# Reading a Binder Residue by Residue: A Minibinder Against a DUF2141 Domain

The target is a DUF2141 domain-containing protein from the bacterium Undibacterium. DUF stands for "domain of unknown function". The binder is a 65-residue minibinder built from four short helices.

Target sequence: MKSIVTLFGAVALGLSLTSGAARAGELSVEVQGLTEMKGNLLVAVFNQKGQWLKQATLNKKTEVTQKVMSVQFDNLPEGEYAVSVFHDLNGNGRLDSNPVGMPIEPYGFSNNAPSNFGPPSYDAAKITLDQAKTVISIRVN

Starting binder: DPNEGHEDLRNYISPAAINRMSEAELRRKLRALLAEAAKNGGRMSRQQRMVKRHLIRRIAELERQ

Predicted complex (target, then binder):
């Protein structure tokens, strides 16, 4: 007597219902030009032009321990972003300036967008995240 | 607030800010710029020279009004 046990395997080939988050990736920000191993590196990521250098979408602070630092952001939706970085030498959380109104701490932006006379526009600093991993390099001066 | 330091970049002296300054404020900024350069033996960076040029030009414009 052969007993046939028919196991109904769940054939739920799941239709993906997560289309809104299907394409998220990693952004790695490599920061160069750090000359002093003290204080903190502050990295801010922006995804709204109207909020450029006002309200970051994401930010991280890390102690500066070497001349080239990397800061990673995970699970970023595909799209356009801009990145601002500065070296907070004294750890006060602010970008210190001289009485003229010129920064005295090193800073930089995505695309190494030039700061010829104030910060660059969002459009000049703008990058596109469209891969599983994106690596950018920013030099602070 | 972690955004505050990045907001400070918006306060960087700019042509638009210089154009809004009074002559008294422009002269205070020029004196401050020269004092900063004195800390480096009177040598100016490219950025300092650019700011100096704009301050002097704007002062001259206001003096003609």
């Amino acid at each position: 007597m052969k007993s046939i046990v028919t196991l109904f395997g769940a054939v739920a080939l799941g239709l993906s219902l997560t289309s809104g988050a299907a394409r998220a990736g990693e952004l790695s920000v490599e920061v160069q030009g750090l000359t002093e191993m003290k204080g903190n590196l502050l990295v801010a990521v922006f995804n709204q032009k109207g909020q450029w250098l006002k309200q970051a979408t994401l930010n991280k602070k890390t102690e500066v321990t070497q001349k080239v630092m990397s800061v990673q952001f995970d699970n970023l939706p595909e799209g356009e972003y801009a990145v601002s970085v500065f070296h907070d030498l004294n750890g006060n959380g602010r970008l210190d300036s001289n009485p003229v109104g010129m920064p005295i701490e090193p800073y930089g932006f995505s695309n190494n967008a030039p700061s010829n006379f104030g910060p660059p526009s969002y459009d000049a600093a703008k990058i596109t995240l469209d891969q599983a991993k994106t690596v950018i390099s920013i030099r602070v001066n | 607030d972690p955004n505050e330091g990045h907001e400070d970049l918006r306060n960087y002296i700019s042509p638009a800010a210089i154009n809004r300054m009074s002559e008294a404020e422009l002269r205070r900024k020029l004196r401050a710029l020269l004092a900063e350069a004195a800390k480096n033996g009177g040598r100016m960076s490219r950025q300092q020279r650019m700011v100096k040029r704009h301050l002097i030009r704007r002062i001259a414009e206001l003096e003609r009004q």

The site combines a greasy strand surface, including target residues Val43, Phe46, Phe86, Tyr107 and Phe109, with loops on either side. One loop region offers Lys54 and Arg94, both positively charged; another presents Pro99, Asn116 and Phe117. The binder lays helix 1 and the loop after it across the strands, while helices 3 and 4 reach the outer loops.

No binding has been measured here: the structures, contacts and outcomes are all computed predictions. Each trial is compared with the reference, meaning the best design so far, and a mutation is carried forward only when it produces a new reference.

## Glutamine 47 to tyrosine

What does a large aromatic ring do on helix 4, at the edge of the site? In the starting design, Gln47 hydrogen-bonds to the backbone of target Ser115. The mutation is predicted to be severely damaging, and the reference stays as it was. The model finds no dependable placement for the variant, so there are no new contacts to interpret. Tyrosine's extra bulk may be hard to fit here.

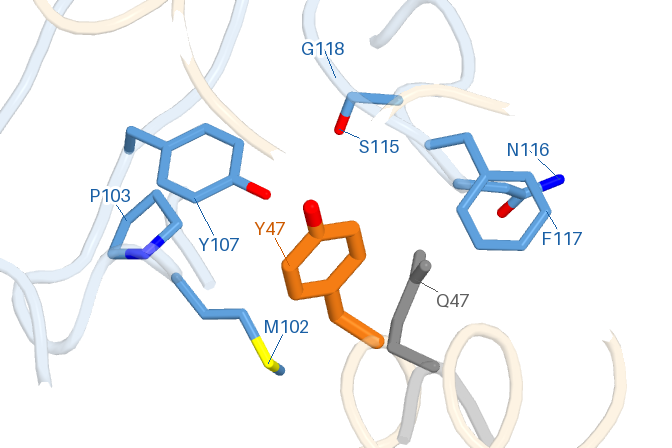
Glutamine 47 to tyrosine on the binder, with the old side chain in gray, the new one in orange and target residues, including Ser115, Asn116 and Phe117, in blue. Only one of the repeated predictions is pictured each time, with dashes for its possible hydrogen bonds; the discussion ignores those that don't recur across predictions.

## Glutamate 4 to arginine

Should helix 1 carry a negative or a positive charge beside target Arg94? Glu4 rests against that arginine. Replacing it with arginine is predicted to be advantageous, and the variant becomes the reference. This is surprising, since Arg4 now sits near a like charge. Elsewhere, binder Arg10 gains a hydrogen bond to the backbone of target Trp52, and Leu9 touches Pro119, while Ile18 loses Phe117. These contacts do not clearly explain the gain.

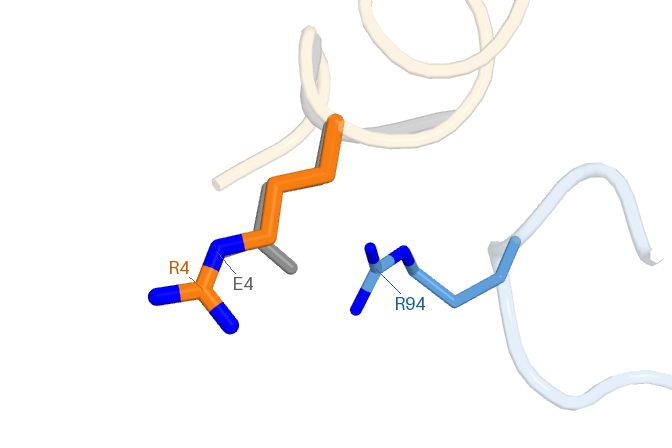
Glutamate 4 to arginine on the binder, beside target Arg94.

## Asparagine 3 to serine

How much does the side chain at the start of helix 1 matter? Asn3 lies against target Lys54 and Gln55 and hydrogen-bonds to the backbone of Ala56. The shorter serine is predicted to be tolerated, with affinity about level, so the reference is kept. Ser3 makes only slight contact with Ala56 and Asn59. The lost interactions probably contribute little to the prediction.

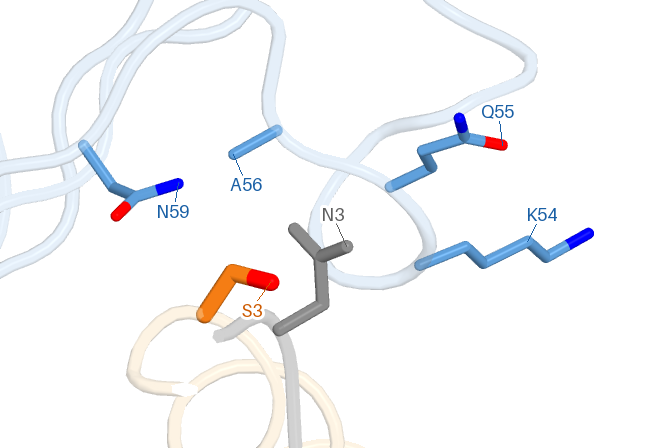
Asparagine 3 to serine on the binder, near target Lys54, Gln55, Ala56 and Asn59.

## Histidine 6 to methionine

Can a flexible, greasy side chain replace an aromatic one over the strands? His6 covers target Leu42, Val43, Ala44, Ser84, Val85 and Phe86, and hydrogen-bonds to Ser84. Methionine is expected to reduce affinity sharply, and the reference does not change. Met6 touches Ala44, Phe46 and Leu53, a narrower set, and has no bond to Ser84. Losing the broad contact of a flat ring is a likely reason.

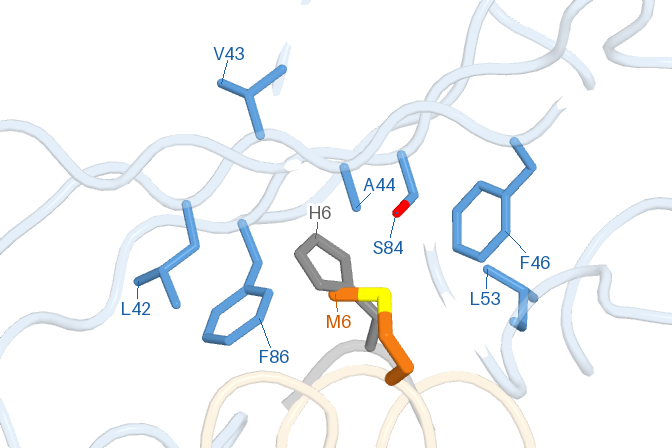
Histidine 6 to methionine on the binder, over target Leu42, Val43, Ala44, Phe46, Leu53, Ser84 and Phe86.

## Arginine 10 to phenylalanine

Does position 10 benefit from losing its charge near target Lys54? Arg10 lies along Leu53 and Lys54 and hydrogen-bonds to the backbone of Trp52. Phenylalanine makes a much poorer predicted binder, so Arg10 stays. Phe10 still touches Leu53 and Lys54, but its side chain cannot form a hydrogen bond. That loss may matter more than relief from the like charge.

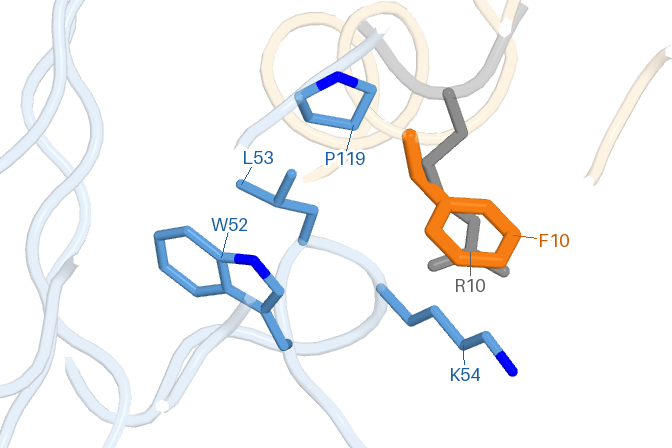
Arginine 10 to phenylalanine on the binder, near target Trp52, Leu53, Lys54 and Pro119.

## Arginine 4 to phenylalanine

Would a greasy ring suit position 4 better than the arginine now in the reference? Arg4 sits close to target Arg94, with like charges facing each other. The predicted effect of phenylalanine is negative, and the mutation is dropped. Phe4 turns to Leu42 and Asn59, while neighboring Gly5 loses its backbone hydrogen bond with target Gly93. The new greasy contact probably does not repay the disturbance around it.

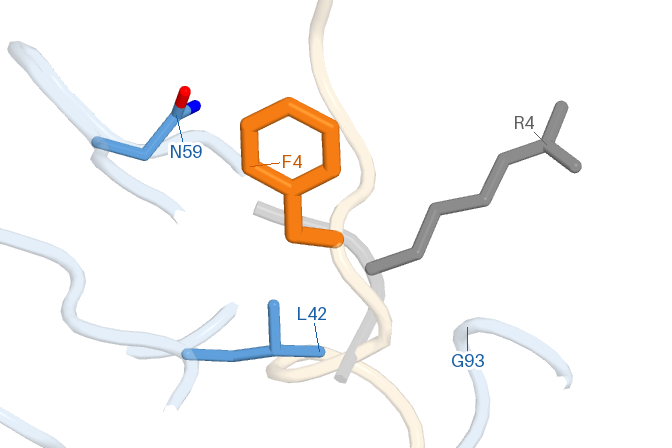
Arginine 4 to phenylalanine, with the old binder laid onto the new pose, near target Leu42, Asn59 and Gly93.

## Arginine 4 to tryptophan

What about a still larger aromatic at the same place? The reference again has Arg4 beside target Arg94. Tryptophan is predicted to weaken binding greatly, leaving the reference in place. Trp4 reaches Leu42, Asn59, Lys60 and Lys61, yet binder Pro2 loses Asn59 and Arg10 loses its hydrogen bond to the backbone of Trp52. The large ring may gain its own contacts at its neighbors' expense.

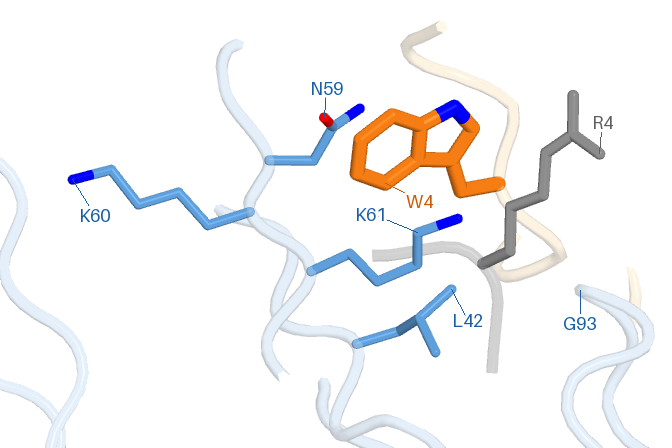
Arginine 4 to tryptophan, with the old binder laid onto the new pose, near target Leu42, Asn59, Lys60, Lys61 and Gly93.

## Alanine 32 to valine

Is there something to be gained by filling space on helix 3? Ala32 only grazes target Pro99 and Val100. Valine is predicted to be neutral, so alanine remains. Val32 makes fuller contact with both residues, and Glu36 gains a hydrogen bond to Asn98, but Arg10 loses its bond to the backbone of Trp52. The gains and the loss may roughly cancel.

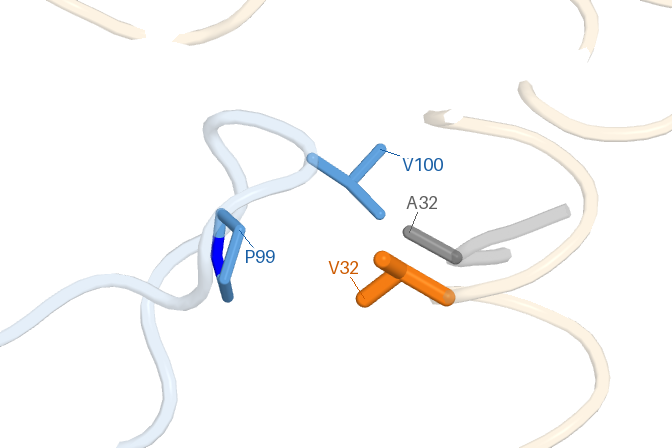
Alanine 32 to valine on the binder, near target Pro99 and Val100.

## Tyrosine 12 to serine

Does the loop after helix 1 need its large aromatic? Tyr12 touches target Met102, Pro103, Phe117 and Gly118. Serine is predicted to strengthen binding by a wide margin and enters the reference. Ser12 itself keeps only Pro103. Next to it, though, Ile13 gains contact with Met102 and a backbone hydrogen bond with Gly118, and Ile18 touches Phe117. A smaller side chain may let the loop sit closer, although Gly5 loses its backbone bond with Gly93.

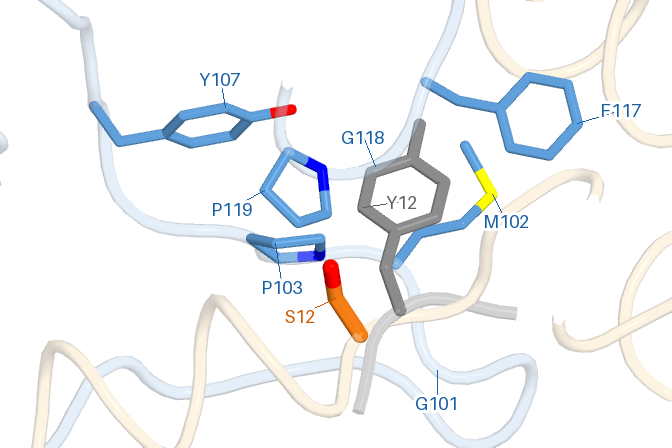
Tyrosine 12 to serine on the binder, among target Gly101, Met102, Pro103, Tyr107, Phe117, Gly118 and Pro119.

## Serine 12 to proline with glutamate 36 to aspartate

How do a rigid loop residue and a shorter acid fare together? Ser12 touches target Pro103, and Glu36 on helix 3 touches Asn98. The pair is predicted to be highly damaging, and neither mutation is kept. The model gives no reliable pose, so the contacts offer no explanation. Proline's stiffness is one possible cause, but the trial cannot separate the two changes.

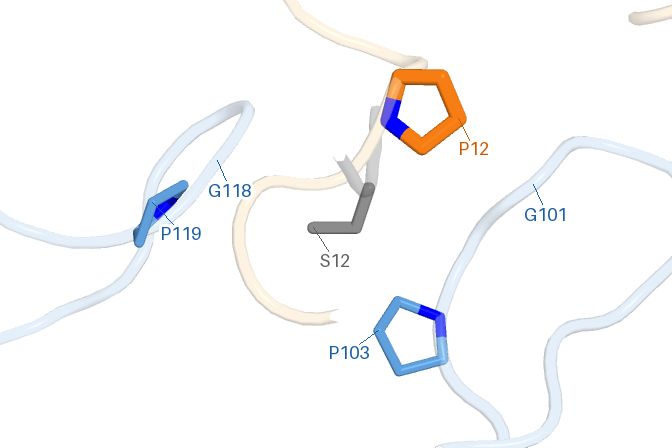
Serine 12 to proline on the binder, near target Gly101, Pro103, Gly118 and Pro119.

## Leucine 9 to glutamate with isoleucine 13 to valine

Can the greasy center take a charge while the loop is slightly trimmed? Leu9 sits on target Leu95, Tyr107 and Phe109. Ile13 touches Gly101 and Met102 and forms backbone hydrogen bonds with Gly101 and Gly118. The double variant is a far poorer predicted binder, and the reference stands. Again no trustworthy pose emerges. A charge among greasy residues is the likelier problem, but valine's share is unknown.

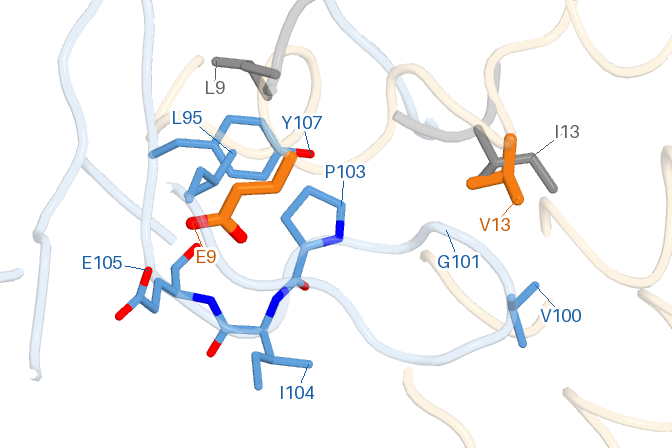
Leucine 9 to glutamate and isoleucine 13 to valine, laid onto the earlier design's pose, near target Leu95, Val100, Gly101, Pro103, Ile104, Glu105 and Tyr107.

## Histidine 6 to phenylalanine with glutamate 36 to isoleucine

What if two polar positions turn greasy at once? In the current reference, His6 touches target Ala44, Ser84 and Phe86 and hydrogen-bonds to Ser84, while Glu36 touches Asn98. Together the mutations are expected to enhance affinity, and both enter the reference. Phe6 spreads over Leu42, Val43, Ala44, Phe46, Ser84, Val85 and Phe86, while Ile36 still meets Asn98. The broad greasy contact at position 6 plausibly helps, but the credit belongs to the pair.

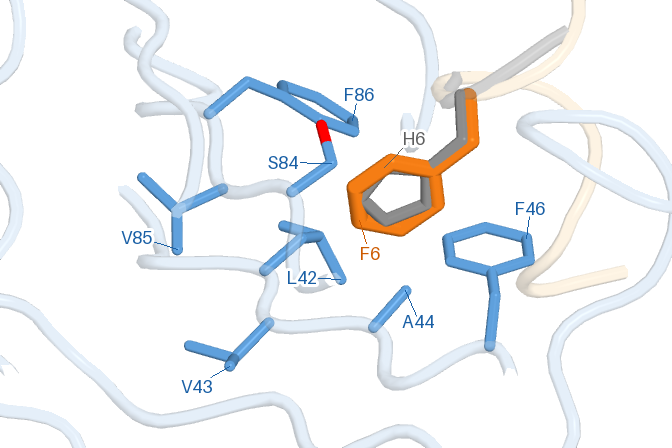
Histidine 6 to phenylalanine on the binder, over target Leu42, Val43, Ala44, Phe46, Ser84, Val85 and Phe86.

## Serine 12 to asparagine

Will the loop accept a somewhat larger polar residue? Ser12 touches target Pro103. Asparagine is predicted to be strongly damaging, so serine stays. Asn12 also touches Pro103, and Ile13 even gains Phe117, so the contacts do not account for the drop. The added size may be unwelcome in this loop.

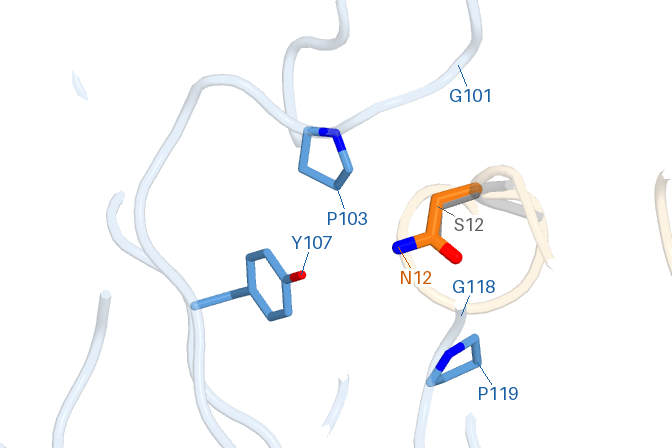
Serine 12 to asparagine on the binder, near target Gly101, Pro103, Tyr107, Gly118 and Pro119.

## Glutamine 47 to threonine

Is the hydrogen bond at position 47 essential? In this reference, Gln47 bonds to the backbone of target Asn116. Threonine leaves predicted affinity essentially unchanged, and glutamine is retained. Thr47 gives up that bond and touches Met102 instead, an exchange that may balance out.

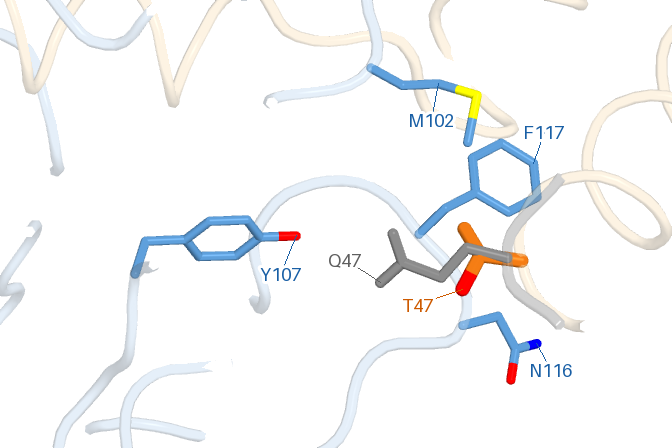
Glutamine 47 to threonine on the binder, near target Met102, Tyr107, Asn116 and Phe117.

## Leucine 33 to lysine with isoleucine 36 to aspartate

Can helix 3 swap its greasy contacts for charges? Leu33 lies on target Val100, and Ile36 on Asn98. The predicted effect of the pair is strongly negative, and the reference is unchanged. No firm pose is available to show why. Placing a charge against Val100 is a plausible fault, but either mutation could be responsible.

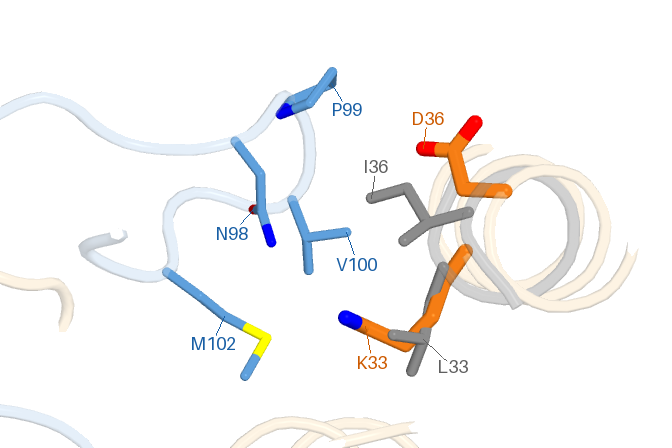
Leucine 33 to lysine and isoleucine 36 to aspartate, laid onto the earlier design's pose, near target Asn98, Pro99, Val100 and Met102.

## Proline 2 to leucine

Does a longer greasy side chain help near the binder's start? Pro2 touches target Asn59. Leucine is predicted to be tolerated without real gain, so proline stays. Leu2 reaches Leu42, Asn59, Lys60 and Lys61, while Asn3 loses Lys54. The extra contact at this edge seems to count for little.

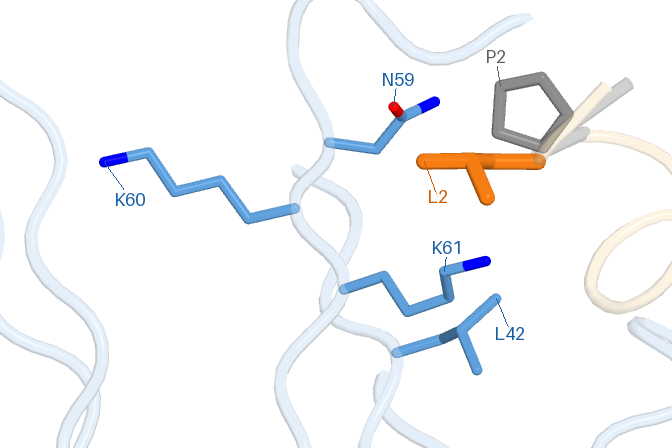
Proline 2 to leucine on the binder, near target Leu42, Asn59, Lys60 and Lys61.

## Proline 2 to alanine

And if the same side chain is cut down instead? Pro2 still has only target Asn59 to touch. Alanine is a predicted binder of about equal quality, and the reference holds. Ala2 keeps Asn59, though Asn3 again loses Lys54. Little seems to depend on side-chain size here.

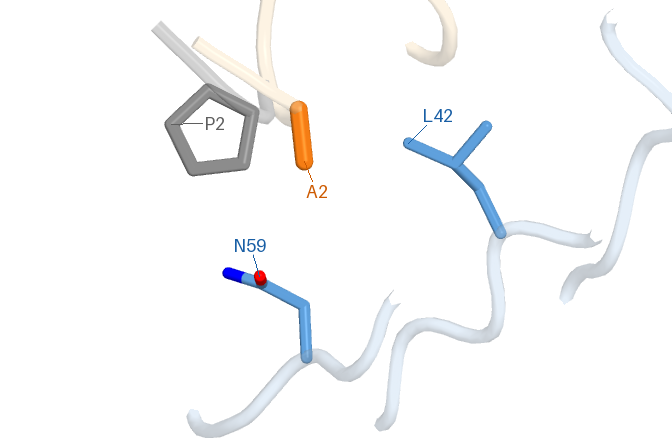
Proline 2 to alanine on the binder, near target Leu42 and Asn59.

## The best design

The overall best is the reference carrying Arg4, Phe6, Ser12 and Ile36. It is predicted to bind far better than the starting design, and its modelled interface is confident.

Final binder: DPNRGFEDLRNSISPAAINRMSEAELRRKLRALLAIAAKNGGRMSRQQRMVKRHLIRRIAELERQ

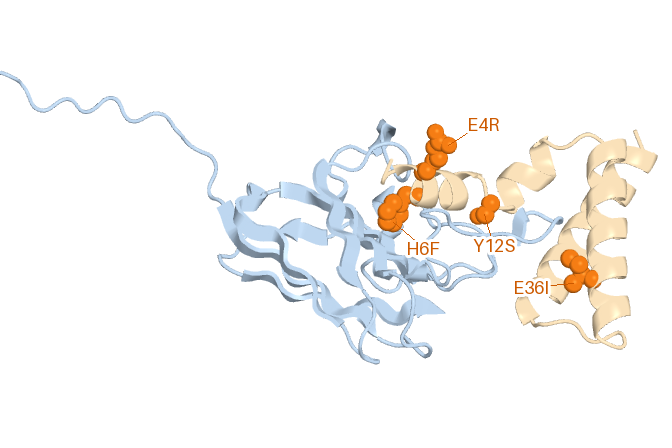
The whole final complex, with the target in pale blue, the binder in pale orange and the side chains that differ from the start shown as orange spheres.

## What this target wants from a binder

The predictions favor a broad aromatic at position 6, over the target's strands. Phenylalanine does well there, though it was tried only alongside isoleucine 36, and methionine does badly. Close by, position 9 probably needs to stay greasy against Leu95, Tyr107 and Phe109; the evidence against a charge comes from a double mutation.

At the rim of helix 1, arginine is favored at both 4 and 10. Position 4 prefers it to glutamate, phenylalanine or tryptophan, for reasons the contacts leave open. At position 10, a side chain that can hydrogen-bond to the target's loop looks better than a greasy ring.

The loop at position 12 favors small serine over tyrosine and asparagine; proline is suspect, but was tested only in a pair. On helix 3, greasy residues at 33 and 36 look safer than charges, though glutamate 36 also served in earlier references. On helix 4, position 47 accepts glutamine or threonine but not bulky tyrosine.

Positions 2, 3 and 32 tolerate the changes tried, so they are sensible places to adjust other properties. The broader lesson is that more contact at one residue does not guarantee a better predicted binder: what its neighbors keep or lose may matter too.